Nanobody designs against pyrroline-5-carboxylate reductase 1

The target is pyrroline-5-carboxylate reductase 1, mitochondrial-like, from Clupeocephala.

Target sequence, possibly a single domain: MSVGFIGAGQLTHALVKGFSAAGVIATQRITASSPDTDLPTVSGLRKMGVNLTTSNKEVVNKSDVLFLAVKPHIIPFVLDEIGPDIEDRHLIVSCAAGVTISSIEKVSLESSESRL

Starting nanobody, numbered sequentially along the chain: QVQLVESGGRLVQTGGSLRLSCAASGDTLSDYSVGWFRQAPGKEREFVAAIDWSDGSTYYADSVAGRFTISRDNAKNTVALQMNSLKPEDTAIYYCAALRFVSPGRYTRYWGQGTQVTVSS

The two are predicted to dock like this:
């Protein structure tokens, strides 16, 4: 099982720490994306053994479980970008309060609707 | 209800820079996140970059990461896209979009009319 994070901020750091402390996954099996890998939070993840990349699509392709570690209002934009790369094997986990995995799947299918 | 108008699109040379602006009227953007999309002739509209208005959190597509920067100006109620190291592949109509949260899993999306960016070799 490989775990991916879209986003490498404080939320990702907290979740990786929790997973590592619980022994549920080795940090070498975790990949996280950031547009800037020199940020202090991102460097902290590297020190924990997490694989870092600037490519969101690389995270999707390498992972079986995908965490969307971004603000809730950004999630529809994330799904606009990576939606075509999502496959049946992927388990997608929202870090937004009140949003289930099935709600994210439905939003991904409907997110192209525009308002006049 | 928010209305969005993009500006700043023009012809630029490969390797050049350009700054696009998205001006909002009819509502403040305080409850919105704003994104840029682009559509080249014969292609599907694709995501470029987004910013959460409240705290400035950003998200970028792989194709533009490191070259484009999205920013906000609270006083002017605008969002900007700074585009550096432009390539012919960046040629497209660029659209501003605003998302307002309605309920869990539901968002209202508003679109601007677009601004043409052309990158020549």

All structures and binding effects here are model predictions, and experiments might show something different.

1. Q: In the binder, Gly35 grazes the target's Phe77, and Leu99 lies against its Pro76 and Phe77. What does G35L/L99V do?

A: Computed binding goes down sharply from the starting design, and no reliable complex is predicted. Leucine may crowd the space beside the target's Phe77, or valine may fit it poorly, but the effects cannot be separated.

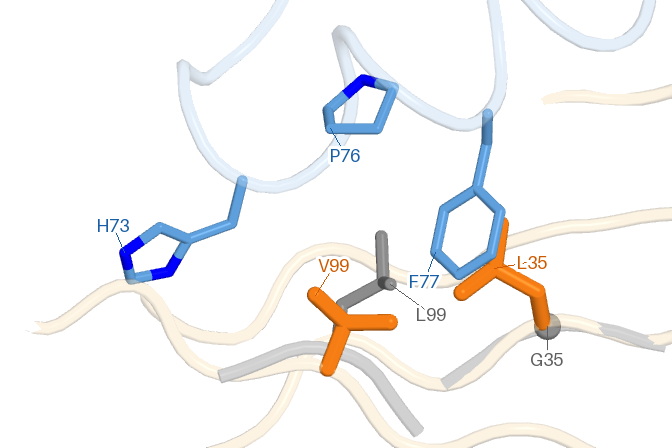
G35L/L99V is overlaid on the earlier pose near the target's His73, Pro76 and Phe77, with old side chains gray, new ones orange and target residues blue. Only one of the repeated predictions is pictured each time, with dashes for its possible hydrogen bonds; some don't hold up in repeat predictions, and the text doesn't count them.

2. Q: Binder Ile51 brushes the target's Ile74. Binder Tyr59 packs against target Ile6, Asn56, Ile74, Val78 and Glu81, hydrogen bonding to Asn56 and Glu81. How does I51G/Y59Q fare?

A: It ranks far worse than the start and has no dependable pose. Glutamine probably cannot replace a broad ring on this largely nonpolar patch, and glycine may loosen the binder's CDR2.

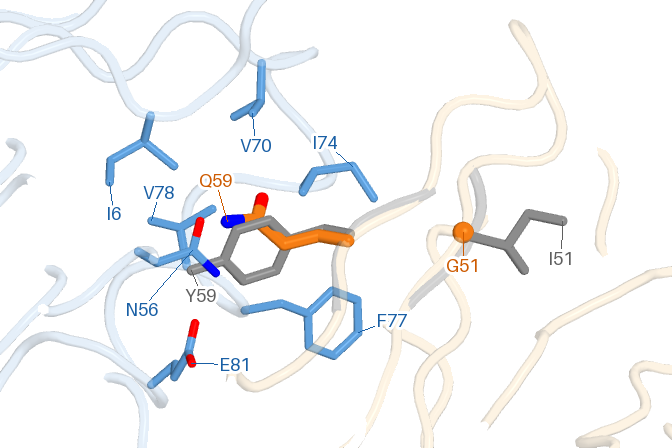
I51G/Y59Q is overlaid on the earlier pose beside the target's Ile6, Asn56, Ile74 and Glu81.

3. Q: What follows from V34P/R109S, given that binder Val34 only skims the target's Phe77 while binder Arg109 forms a salt bridge with its Asp80?

A: Predicted binding is much weaker, with the binder's placement uncertain. Serine cannot supply a salt bridge, and proline may distort the backbone, so either could be responsible.

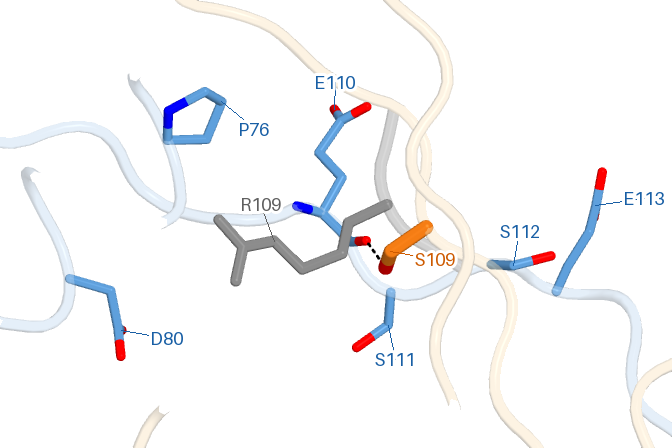
R109S is shown near the target's Pro76, Asp80 and Glu110.

4. Q: Binder Ser33 and Phe101 both rest on the target's His73, the serine also hydrogen bonding to its backbone, and binder Arg109 pairs with target Asp80. What about S33N/F101M/R109E?

A: The set is computed to be highly unfavorable and yields no trustworthy complex. Charge reversal is a plausible cause, since it would put an acid opposite the target's Asp80. The larger asparagine may also fit badly.

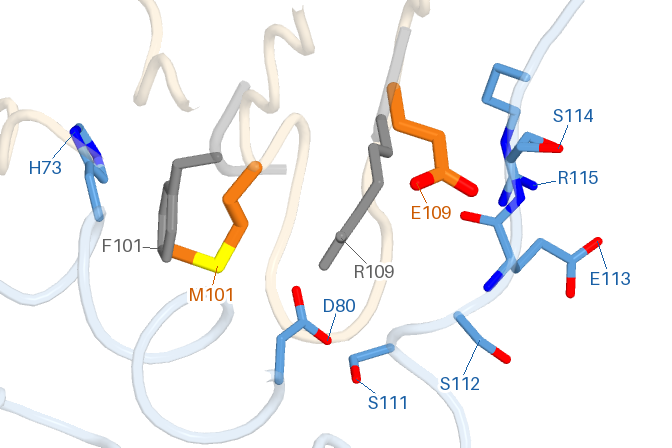
F101M/R109E is overlaid on the earlier pose near the target's His73 and Asp80.

5. Q: The binder's Ser33 contacts the target's His73, while its Asp55 and Arg109 form salt bridges with target Lys71 and Asp80. How does S33Y/D55Q/R109S compare with the start?

A: Computed binding goes down steeply, and no pose is convincing. Both charged partners become neutral, and tyrosine may be too bulky beside the target's His73.

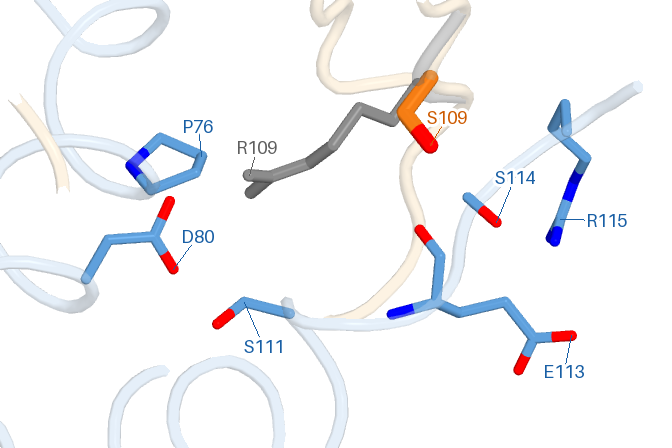
R109S is overlaid on the earlier pose near the target's Pro76 and Asp80.

6. Q: Y59M/R109A replaces the binder's ring on the target's Ile6, Ile74 and Val78, along with its partner for target Asp80. What happens?

A: The design ranks far worse, with no credible binding arrangement. Methionine is nonpolar but lacks a flat, rigid face, and alanine has no charge, so both contact regions may suffer.

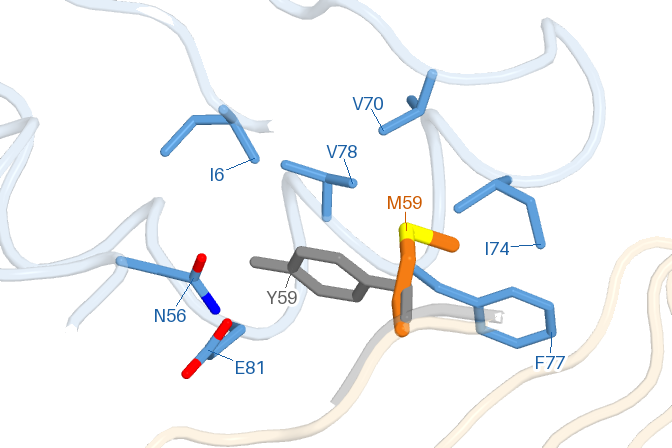
Y59M is overlaid on the earlier pose among the target's Ile6, Ile74, Val78 and Glu81.

7. Q: Binder Asp55 and Arg109 pair with the target's Lys71 and Asp80, and binder Tyr59 hydrogen bonds to its Asn56 and Glu81. What is the effect of D55E/Y59F/R109Y?

A: Predicted binding is far weaker, and the complex is not modelled reliably. The first two substitutions are conservative, preserving a charge and a ring. Suspicion falls more on the lost arginine, though nothing here isolates it.

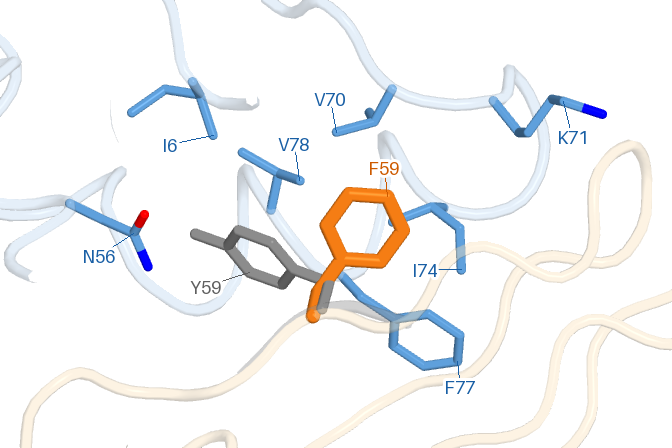
Y59F is overlaid on the earlier pose near the target's Asn56, Ile74 and Val78.

8. Q: Binder Leu99 sits on the target's Pro76 and Phe77, Gly105 has no lasting target contact, and Arg109 pairs with target Asp80. Where does L99F/G105D/R109P rank?

A: It ranks far worse than the start and lacks a well-defined pose. Besides removing the salt bridge, it adds bulk and restricts the backbone, which could reshape CDR3.

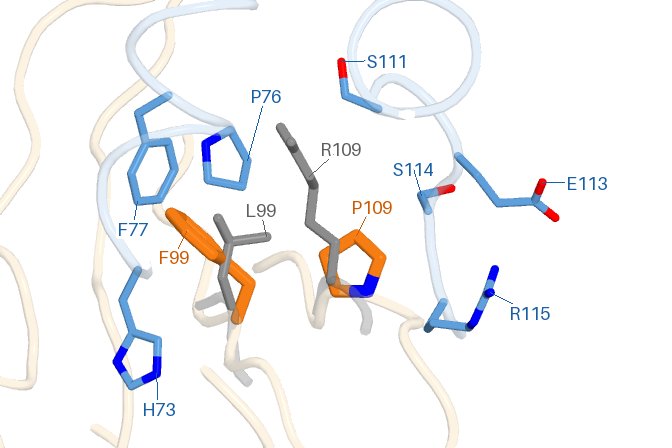
L99F/R109P is overlaid on the earlier pose near the target's His73, Pro76 and Phe77.

9. Q: Binder Tyr107 lies against the target's His73 and Pro76 and hydrogen bonds to the backbone of its Pro72. Binder Ile51 grazes target Ile74, and binder Arg109 pairs with target Asp80. What does I51F/Y107R/R109S bring?

A: Computed binding goes down by a wide margin, leaving no dependable pose. An arginine at binder position 107 apparently cannot make up for the lost ring and salt bridge, although the larger Phe51 could also disturb the binder.

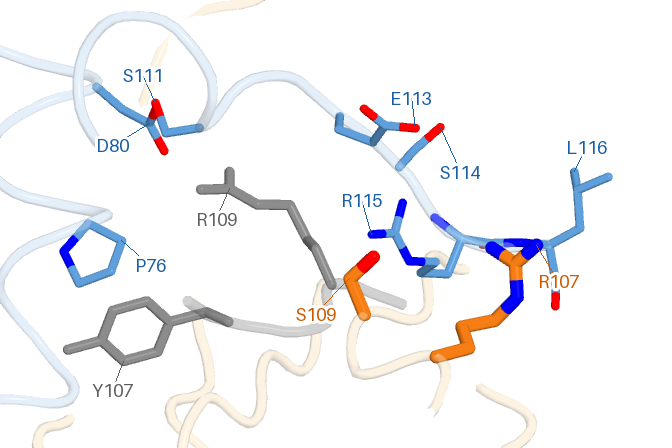
Y107R/R109S is overlaid on the earlier pose near the target's Pro76 and Asp80.

10. Q: The binder's Ala50 and Leu99 both touch the target's Phe77, and its Asp55 pairs with target Lys71. How is A50G/D55W/L99E expected to perform?

A: It is computed to be strongly unfavorable, with no settled placement. It removes a packing methyl group and a salt bridge and puts a charge beside a nonpolar surface, any of which might be costly.

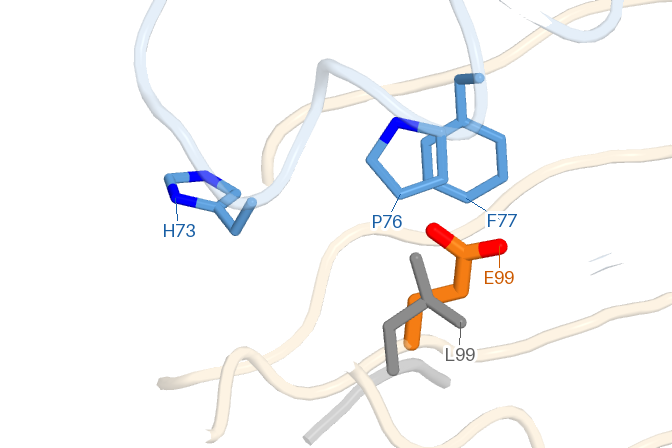
L99E is shown beside the target's His73, Pro76 and Phe77.

11. Q: The binder's Ser33 and Tyr107 hydrogen bond to the target backbone at His73 and Pro72, respectively, and both pack against target His73. What comes of S33A/Y107F, which removes both hydroxyls?

A: Predicted binding is stronger than at the start, and this becomes the best design so far, carrying both substitutions forward. Binder Ala33 packs on the target's His73 and Phe77, while binder Phe107 stays on its Pro76. Both hydrogen bonds disappear, suggesting that nonpolar fit matters more here, though neither substitution can be credited separately.

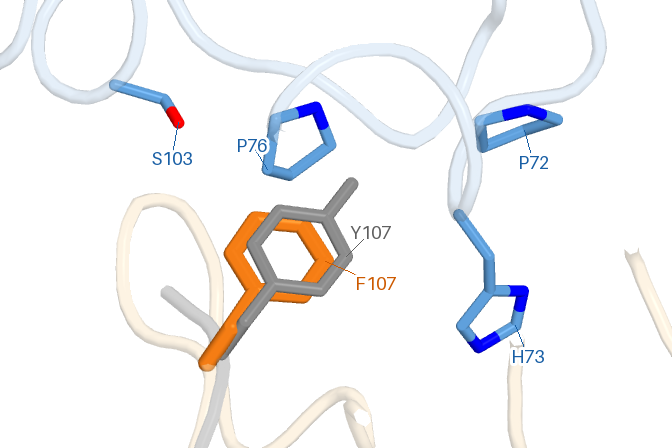
Y107F is shown beside the target's Pro72, His73 and Pro76.

12. Q: In design 11, binder Asp55 pairs with the target's Lys71, Tyr59 covers the target patch around Ile74, Phe77 and Glu81, and Gly105 brushes target Ser103. What does D55E/Y59D/G105L do?

A: It ranks far worse than design 11, and no reliable complex emerges. Aspartate at binder position 59 would leave the patch uncovered and bring a like charge near the target's Glu81, a likely contributor.

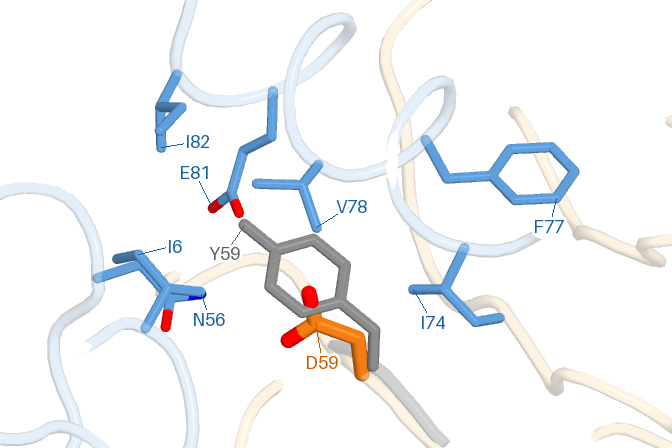
Y59D is overlaid on the earlier pose among the target's Ile6, Ile74, Phe77 and Glu81.

13. Q: Binder Ala33 contacts the target's His73 and Phe77, and binder Phe107 contacts its Pro76. What is the result of A33T/F107Y?

A: Computed binding goes down heavily from design 11, and the pose becomes uncertain. This variant differs from the starting design only in having threonine instead of serine at position 33. That points to the branched side chain, perhaps because space is tight there.

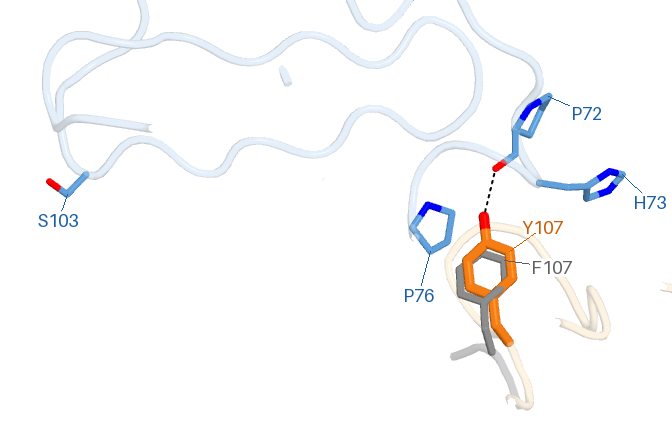
F107Y is shown near the target's Pro72, His73 and Pro76.

14. Q: Binder Tyr59 spans the target's Ile74, Phe77, Val78 and Glu81, and binder Leu99 rests on its Pro76 and Phe77. How does Y59E/L99R fare?

A: Predicted binding is much weaker than for design 11, without a credible pose. Both substitutions put charges against largely nonpolar surfaces, where shedding water is probably costly, and the new glutamate may repel the target's Glu81.

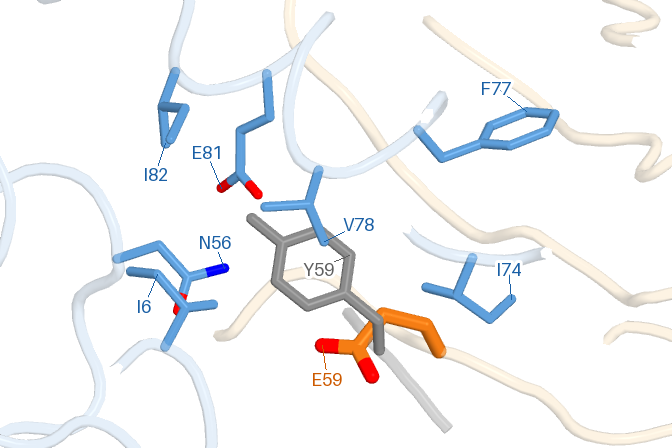
Y59E is shown among the target's Ile6, Ile74, Val78 and Glu81.

15. Q: Binder Ala50 touches the target's Phe77, and the hydroxyl of binder Tyr59 bonds to its Asn56 and Glu81. What does A50S/Y59F change?

A: The pair is computed to be unfavorable, so design 11 stays ahead. Binder Ser50 still touches target Phe77, and Phe59 keeps the ring's packing without the hydrogen bonds. Binder Phe47 gains contact with target Asp80, while binder Ala61 leaves target Glu81. The cost may come from a polar serine against an aromatic ring, from the missing bonds, or from both.

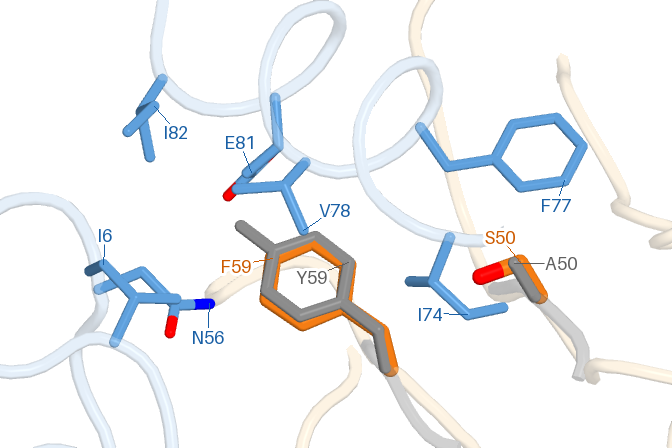
A50S/Y59F is shown near the target's Asn56, Phe77 and Glu81.

16. Q: Binder Ser54 has no lasting target contact, Leu99 lies on the target's Pro76 and Phe77, and Phe101 grazes its His73. What follows from S54E/L99N/F101E?

A: Computed binding goes up from design 11, and all three substitutions pass into the new best design so far. Binder Glu54 lightly touches target Lys71, Asn99 keeps contact with target Phe77, and Glu101 grazes target His73. Elsewhere, binder Arg106 gains a salt bridge and Phe107 a backbone hydrogen bond, both with target Glu110, while binder Arg109 packs on target Phe77. The benefit may therefore come indirectly, from CDR3 settling differently.

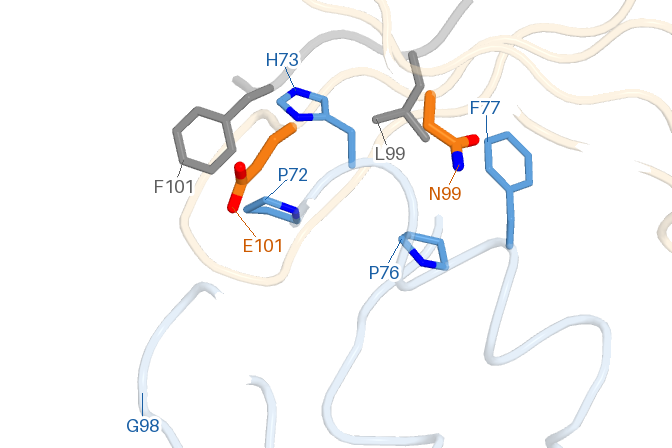
L99N/F101E is shown near the target's His73, Pro76 and Phe77.

17. Q: In design 16, binder Trp53 has no steady target contact, Tyr59 packs around the target's Ile74 and hydrogen bonds to its Asn56 and Glu81, and Thr108 skims target Glu110. Where does W53F/Y59F/T108R rank?

A: It ranks better and, with all three substitutions kept, becomes the best design so far. Binder Phe59 gives up the hydrogen bonds but adds target Phe77 to its packing, while binder Ala61 leaves target Glu81. Binder Phe53 makes no steady contact, and Arg108 only brushes the target's Leu109 and Glu110. Nonpolar packing or charge attraction may help, but Y59F also appears in designs 7 and 15, so the cause remains open.

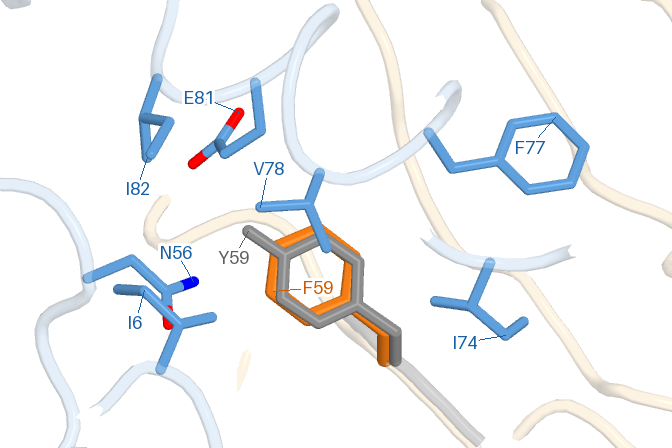
Y59F is shown among the target's Ile6, Ile74, Phe77 and Val78.

18. Q: In design 17, binder Ala33 packs on the target's His73, Ile74 and Phe77. Binder Phe59 and Asn99 also touch that phenylalanine, and the asparagine hydrogen bonds to the backbone of target His73. What happens with A33S/F59Y/N99L?

A: Predicted binding is far weaker than for design 17. Binder Tyr59 recovers its hydrogen bonds, and Leu99 packs on target His73, Pro76 and Phe77. However, binder Ser33, Tyr59 and Arg109 no longer pack on target Phe77, the hydrogen bonds from binder positions 31 and 99 to target His73 vanish, and binder Phe107 leaves target Pro72. These losses seem to outweigh the gains.

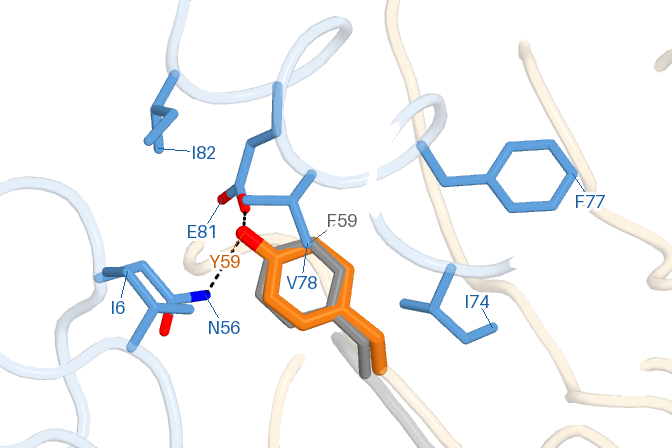
F59Y is shown near the target's Asn56, Phe77 and Glu81.

19. Q: Binder Phe59 covers the target patch that includes Phe77, and binder Gly105 forms a backbone hydrogen bond with the target's Ser108. How does F59Y/G105I compare with design 17?

A: Computed binding goes down, and neither substitution is kept. Binder Tyr59 again trades packing on target Phe77 for hydrogen bonds to target Asn56 and Glu81, and binder Ala61 regains contact with that glutamate. Binder Ile105 has no steady contact. Glycine's flexibility may be what permits the backbone pairing, though the tyrosine could share the cost.

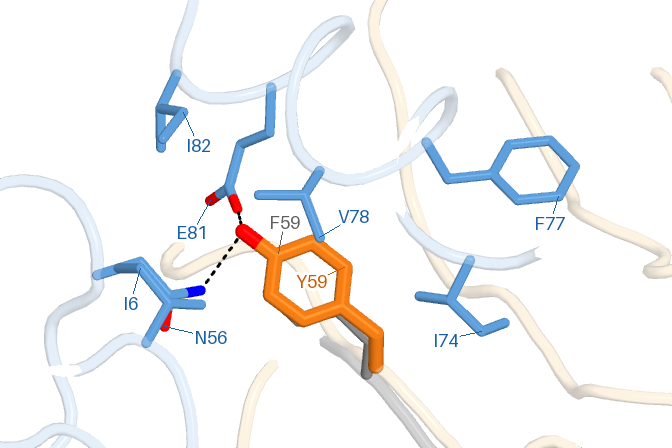
F59Y is shown among the target's Asn56, Ile74, Phe77 and Glu81.

Design 17 is the best overall. It carries S33A/W53F/S54E/Y59F/L99N/F101E/Y107F/T108R, has a confidently predicted interface and ranks far better than the start.

Final sequence: QVQLVESGGRLVQTGGSLRLSCAASGDTLSDYAVGWFRQAPGKEREFVAAIDFEDGSTFYADSVAGRFTISRDNAKNTVALQMNSLKPEDTAIYYCAANREVSPGRFRRYWGQGTQVTVSS

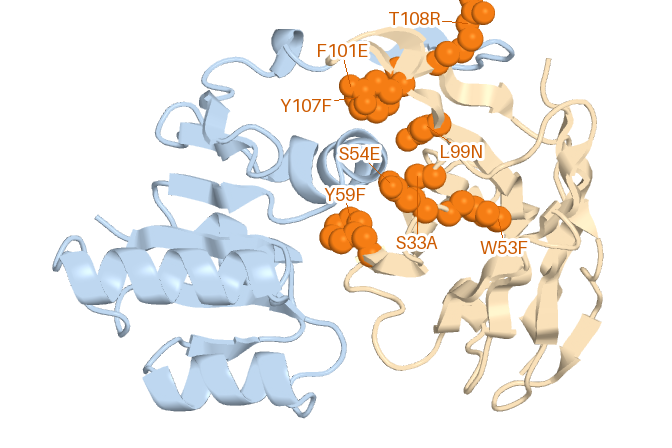
The whole final complex is shown with the target pale blue, the binder pale orange and the side chains that differ from the start as orange spheres.

The predictions favor a binder that surrounds the target's Phe77 and covers the neighboring Ile74 and Val78. Binder position 59 suits an aromatic ring, with phenylalanine in the best design. Small alanines fit at 33 and 50, a neutral asparagine at 99 can bond to the backbone of target His73, and phenylalanine at 107 lies over target Pro72, His73 and Pro76. The binder's framework adds packing through Phe37 and Phe47 and hydrogen bonds to target Asn56 through Tyr60 and Asp62, although these positions are never varied.

Around this core, the predictions favor complementary charges: binder Glu54 and Asp55 opposite target Lys71, Arg106 opposite target Glu110, and Arg109 opposite target Asp80. Binder Gly105, Phe107 and Arg109 also pair their backbones with the target stretch from Ser108 to Ser112.

In the binder, the predictions discourage replacing Arg109, Asp55 or Gly105, losing the ring at 59 or 107, enlarging position 33, and placing a charge at 99. Every design doing so ranks worse, but because the substitutions come in groups, these preferences are largely inferred.